Student: The target is an AraC family transcriptional regulator from Bradyrhizobium, possibly just one domain of it. The site is mostly helical, with a short loop, and the binder is a nanobody.

Target sequence: MKWKGRHADIMARFEEALAVRNEGHLNLSGLCATIGVPERTLRLCCAEFLGISPGRYHLLRRLNRARSALRRANPDTASVSEIARDHQFTELGRFAVAYRAVFGETPSSTLRRVSNGTE

Starting nanobody: QVQLVESGGGLVQPGGSLRLSCAASGFNIINFLMGWYRQAPGKQRELVARFGLDVPTKYADSVKGRFTISGDNAKNTVYLQMNSLKPEDTAVYYCNARGFALDPSFKLVEYWGQGTQVTVSS

Co-folded model of the target and the binder:
Amino acid sequence: MKWKGRHADIMARFEEALAVRNEGHLNLSGLCATIGVPERTLRLCCAEFLGISPGRYHLLRRLNRARSALRRANPDTASVSEIARDHQFTELGRFAVAYRAVFGETPSSTLRRVSNGTE
Amino acid sequence: QVQLVESGGGLVQPGGSLRLSCAASGFNIINFLMGWYRQAPGKQRELVARFGLDVPTKYADSVKGRFTISGDNAKNTVYLQMNSLKPEDTAVYYCNARGFALDPSFKLVEYWGQGTQVTVSS
Repeated sequence: MKWKGRHADIMARFEEALAVRNEGHLNLSGLCATIGVPERTLRLCCAEFLGISPGRYHLLRRLNRARSALRRANPDTASVSEIARDHQFTELGRFAVAYRAVFGETPSSTLRRVSNGTE
Repeated sequence: QVQLVESGGGLVQPGGSLRLSCAASGFNIINFLMGWYRQAPGKQRELVARFGLDVPTKYADSVKGRFTISGDNAKNTVYLQMNSLKPEDTAVYYCNARGFALDPSFKLVEYWGQGTQVTVSS
């Protein structure tokens, strides 16, 4: 699906700013200053088109990148905690809960390439 | 492979009720903005109801108080309970999902069902 119009431009700039910063904490006011829009505008754009907050978009992006890293990693030498920290998750328990809620499997299952569930 | 399969449509008298179902596969509905849209002949497709994690449930003004959207995460299914049906509710009803491809692309994706006909005879 393609974004259209000025909201697509806002989302593209938001995505670019997140990629450059690669931070665990979402500094929304700083990001909005960087991309040149009010916080309210970004929140409305995310809510109306995606039904999520900028914070949740940031979380999903980091979780998806962590999953990609887990899938590429050598299960004999890599650890879930190390990969979580590489993606700015400081609390392993919270990471595992969020990860399972989004992907339907544990980070350990992804690393070992073992599916736990309906997939 | 993503699928949205609607069911529950049919012919009903004014004042009657129907319950539409949308069974999703290939993604978890909890991660998506889920909605029902409808299209009557010669009209544009319009939002009926939608819900997601970070937003309040939204209804078209024409259906408020009569229709209820809900989800069953265990069955990965979204419902539209339609009460007090009127002839103007006659349309094809479509299930919709918006969210992100959970692969390296992380692209916005949108999925549509095939539609289910609702006919309210006057």

Tutor: Numbering is sequential along each chain, with no antibody scheme. Every effect described rests on how a computer model rates the interface, so structures and outcomes alike are computed rather than measured. Mutations are always in the binder, and each trial is compared with the working design, the best so far.

Student: Should L33V, K58H, D103W and L108D go into an affinity-maturation round?

Tutor: No; they are predicted to undermine binding badly, leaving no reliable pose. Originally, binder L33 and L108 both lie against target L50, D103 hydrogen-bonds through its backbone to target N64, and K58 grazes target E48. Putting a charge beside that leucine may be costly, but the four mutations can't be separated.

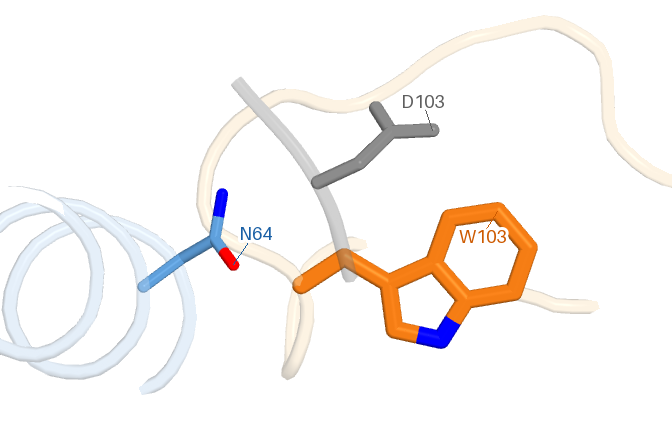
D103W near target N64, laid onto the earlier pose, with the old side chain gray, the new one orange and target residues blue. In every panel, a dashed line is a polar contact in that particular model; only those that persist from model to model count as bonds in the text.

Student: True or false: L53E, D54M, R98M and E110M would favor binding.

Tutor: False; predicted binding is far weaker, with no dependable pose. Binder D54 hydrogen-bonds to the target loop at G51 and S53, and R98 to the backbone of target F49. Methionine lacks the polar groups of either side chain. Binder L53 also gives up its nonpolar contact with target R56, while E110 only brushes target M1.

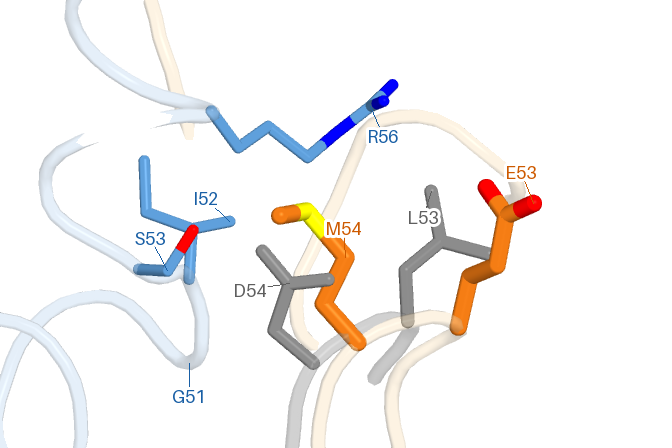
D54M and L53E, laid onto the earlier pose, with target G51, I52, S53 and R56.

Student: Would R98S, F100L, D103L and F106L make the binder better?

Tutor: Probably not; the modelled result is worse. Binder S98 keeps the bond to target F49 and adds target K2 and W3, while L103 trades its bond to target N64 for packing on R67 and F103. Binder L100 swaps target L50 for L60, and L106 loses target Y57 and L60. The new contacts may not make up for two missing rings.

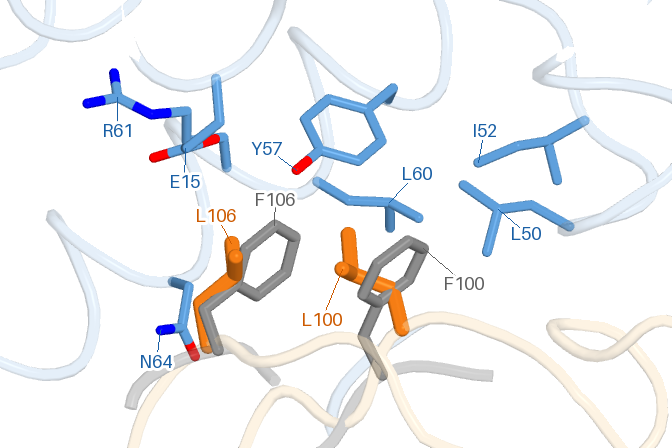
F106L and F100L with target L50, Y57, L60, R61, N64 and nearby residues.

Student: What consequence does F106L have alone?

Tutor: Predicted binding becomes weaker, and the pose is uncertain. Binder F106 in CDR3 spans target Y57, L60, R61 and N64, a surface that the smaller leucine probably cannot cover. The contacts don't explain why a pose survives when the previous trial's other mutations accompany it.

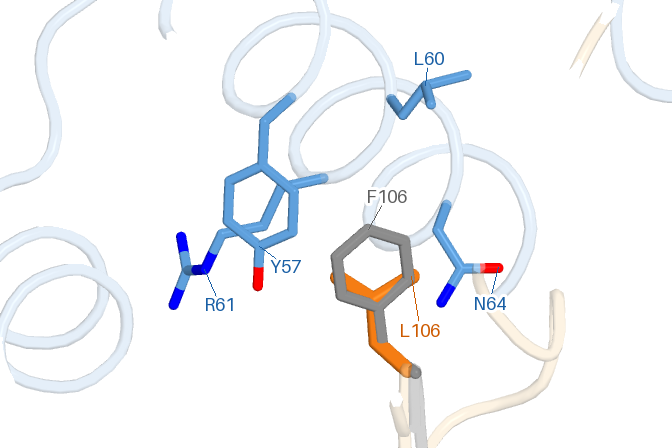
F106L with target Y57, L60, R61 and N64.

Student: Do N28I, V55I, F106V and L108F leave affinity intact?

Tutor: No, predicted affinity drops steeply, and no convincing pose remains. Valine at 106 is smaller still than leucine, making it a suspect. But the binder also gains bulk at 55, against target A47 and G51, and at 108, against target W3 and L50. N28 has only a glancing contact to lose.

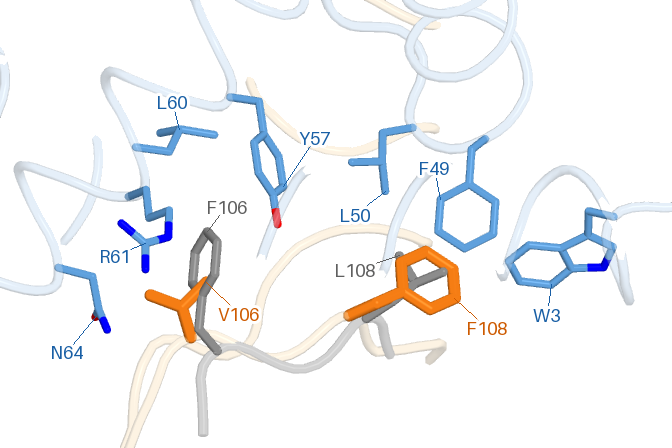
F106V and L108F with target W3, F49, L50, Y57, L60, R61 and N64.

Student: Should L33I, D54Y, F100L and F106L go forward for maturation?

Tutor: No; they seem to undermine binding severely, and the model can't place the binder reliably. F106L is already unfavorable alone. This set also removes the ring lying on target L50 and Y57, replaces the aspartate bonded to target S53, and reshapes the side chain over target L50 and G51.

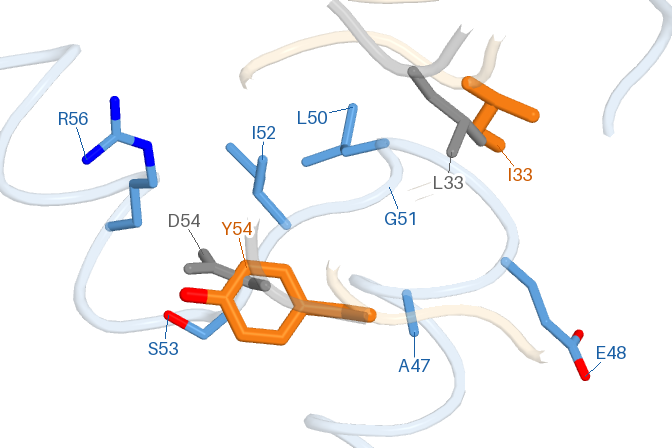
D54Y and L33I with target L50, G51, I52, S53, R56 and nearby residues.

Student: True or false: R98S by itself would favor binding.

Tutor: False; it is expected to disfavor binding. Binder R98 hydrogen-bonds to the backbone of target F49, whereas serine hardly reaches that residue here. Serine does make the bond in the earlier combination, so the long arginine may simply make it more dependably.

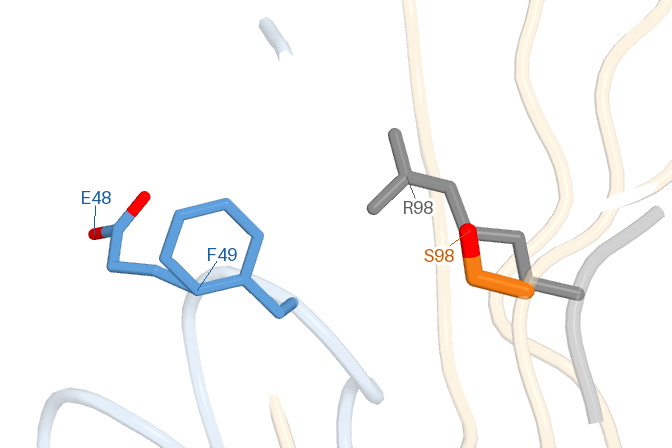
R98S with target E48 and F49.

Student: Would F100Y make the binder better?

Tutor: Probably, yes; predicted binding improves. The ring at binder 100 still rests on target L50 and Y57, and its new hydroxyl hydrogen-bonds to target E15. Binder N31 also gains a bond to target R56. Tyrosine seems to suit a hydrophobic patch with an acid at its edge, and F100Y enters the working design.

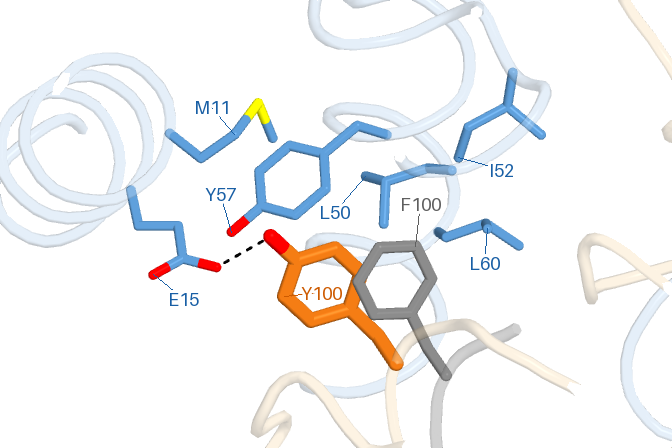
F100Y with target E15, L50, Y57 and nearby residues.

Student: What consequence do I30F, Y100S, L102F and L108R have?

Tutor: Modelled binding becomes much weaker, without a trustworthy pose. Serine at 100 gives up the ring and probably can't reach target E15. Arginine at 108 brings charge to what is now a contact with target F49 and L50. Binder 30 and 102 grow bulkier beside target A101 and F103, respectively. Any of these could contribute.

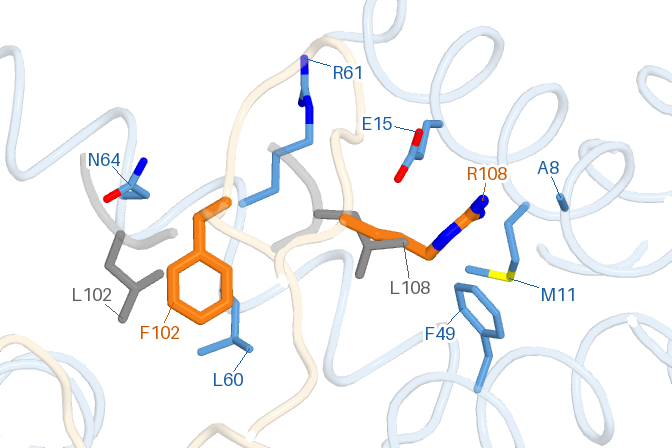
L102F and L108R, laid onto the earlier pose, with target E15, F49, L60, N64 and other surrounding residues.

Student: Does L53P leave affinity intact?

Tutor: It does more: predicted affinity actually increases. Binder L53 in CDR2 touches target R56, and proline adds target I52. Binder N31 gains packing on target L60 but loses its bond to the backbone of target V102. Proline restricts the backbone, so it may hold CDR2 in a shape that fits the target loop. The working design now carries F100Y and L53P.

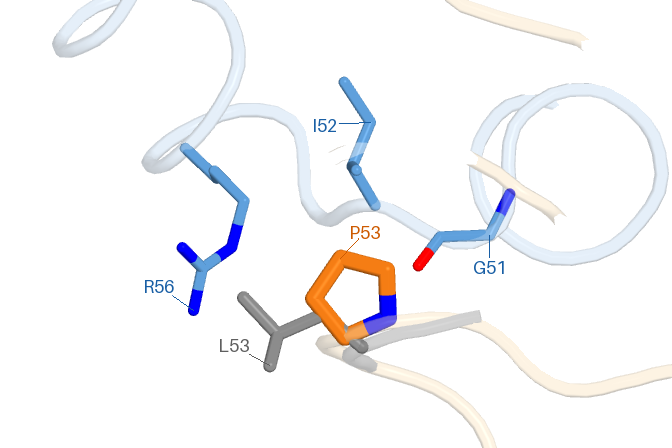
L53P with target G51, I52 and R56.

Student: Should N28R, L33I, D54N and F106M be taken into maturation?

Tutor: No; the prediction is much poorer binding and no settled pose. Binder D54 by now forms a salt bridge with target R56, which neutral asparagine cannot keep. Binder N28 is bonded to the backbone of target V102, L33 lies on target L50 and G51, and 106 again loses its ring, so the charge alone can't be blamed.

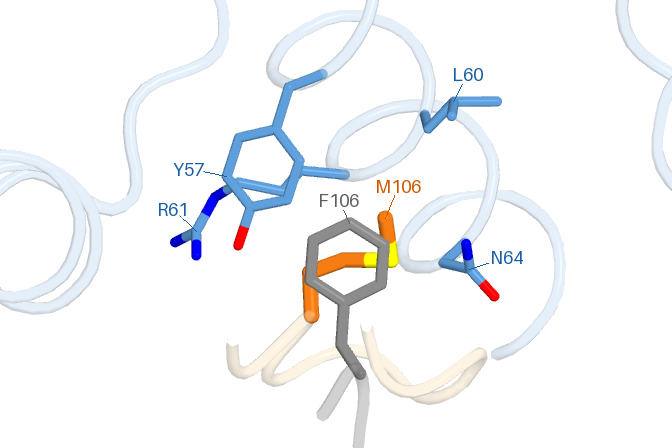
F106M with target Y57, L60, R61 and N64.

Student: True or false: I30V would favor binding.

Tutor: False; predicted binding is about the same. Binder I30 in CDR1 only skims target A101, and valine makes no lasting contact, so there seems little to lose. Binder N31 exchanges its contacts with target R56 and L60 for a bond to the backbone of V102. The working design keeps isoleucine.

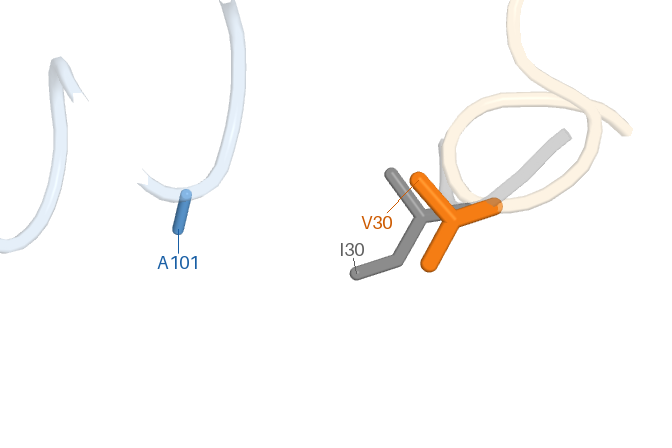
I30V with target A101.

Student: Would I30Q, V55A, T57P and A101K make the binder better?

Tutor: Probably, yes; the computed result is better, and all four join the working design. Binder Q30 turns a faint contact into a hydrogen bond with the backbone of target A101, though N28 loses its bond to target V102. Binder A55 covers target A47 and G51, as valine does. Position 57 stays clear of the target, and binder 101 still just grazes target N64. The glutamine bond is a plausible reason, but no trial isolates it.

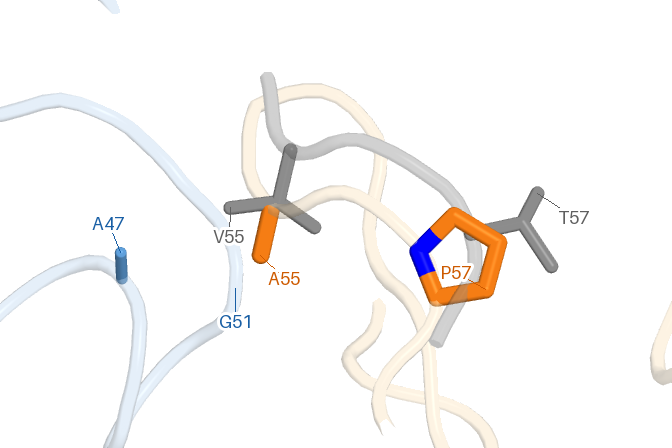
V55A and T57P with target A47 and G51.

Student: What consequence do F32Y, L33I, L102I and D103N have?

Tutor: Despite the conservative chemistry, predicted binding becomes far weaker, with no credible pose. Binder L33 sits on target F49, L50 and G51, and L102 on target F103; isoleucine branches nearer the backbone and may fit poorly. Binder F32 scarcely meets target L50, and D103 bonds to target N64 through its backbone. Every variant with L33 replaced fares very badly, but always alongside other mutations.

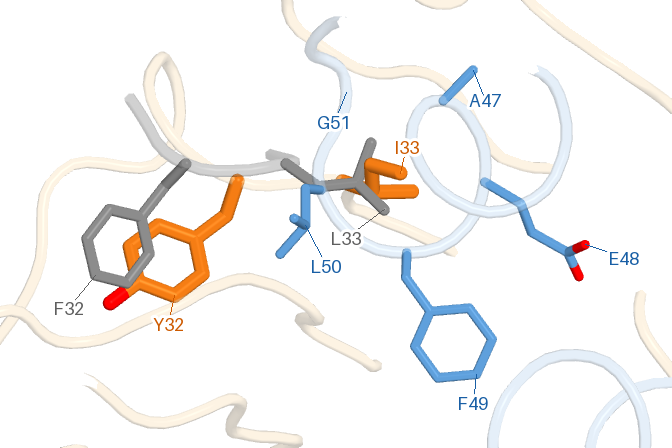
L33I and F32Y with target A47, E48, F49, L50 and G51.

Student: Does L108F alone leave affinity intact?

Tutor: No, computed affinity drops. Phenylalanine at binder 108 touches target F49 and L50, just as leucine does. Meanwhile binder A55 gains a backbone bond with target G51, and P53 loses its packing there. The larger ring may nudge the binder out of place, but the contacts don't clearly explain the loss.

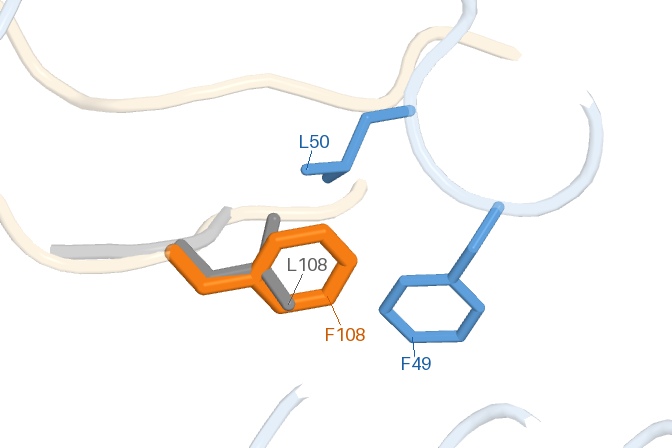
L108F with target F49 and L50.

Student: Should N31I go into the maturation round?

Tutor: It is optional; predicted binding seems unaffected. Asparagine and isoleucine at binder 31 both lean on target L60, while binder P53 loses its contact with target G51. A more hydrophobic side chain apparently adds nothing here, and the working design keeps N31.

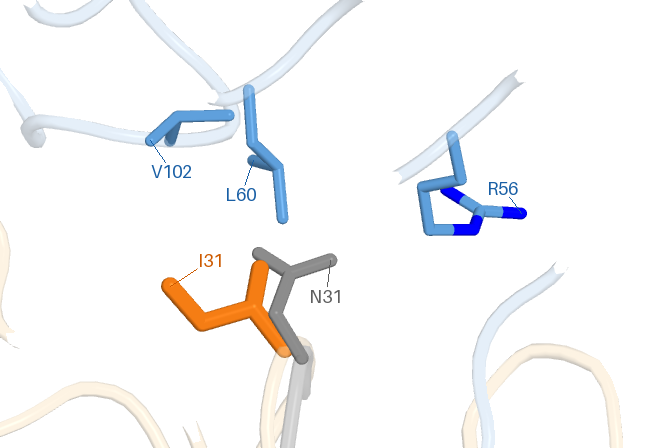
N31I with target R56, L60 and V102.

Student: Which design is best overall?

Tutor: The one carrying I30Q, L53P, V55A, T57P, F100Y and A101K. It is predicted to bind far better than the start, with a confidently modelled interface.

Its sequence: QVQLVESGGGLVQPGGSLRLSCAASGFNIQNFLMGWYRQAPGKQRELVARFGPDAPPKYADSVKGRFTISGDNAKNTVYLQMNSLKPEDTAVYYCNARGYKLDPSFKLVEYWGQGTQVTVSS

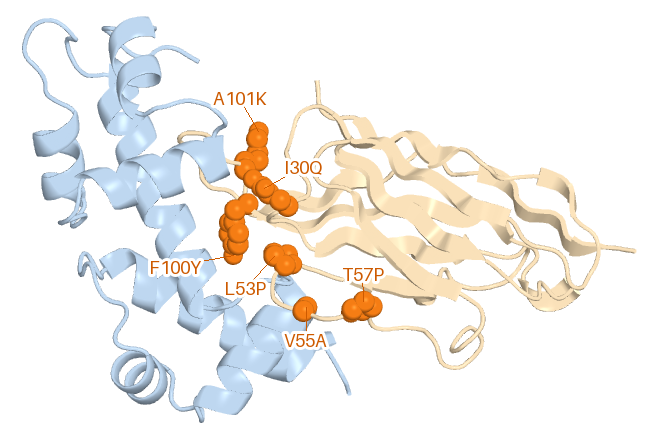
The whole final complex, target pale blue and binder pale orange, with side chains that differ from the start as orange spheres.

Student: What does this target want from a binder?

Tutor: The predictions favor hydrophobic cover for its helices, with polar contacts around the edges. In CDR3, that means phenylalanine at 106 across target Y57, L60, R61 and N64, and tyrosine at 100 on target L50 and Y57, reaching E15. They also favor arginine at 98 for the backbone of target F49, and leucine at 108 against target F49 and L50.

In CDR2, proline at 53 suits the target loop. Support is less direct for the rest, whose mutations only come in groups: binder D54 for target S53 and R56, a small residue at 55, L33 over target L50 and G51, L102 on target F103, and Q30 for the backbone of target A101.

The predictions argue against shrinking the ring at 106, shortening R98 to serine or enlarging L108 to phenylalanine. They also suggest caution about altering L33 or D54, or bringing charge against target F49 and L50.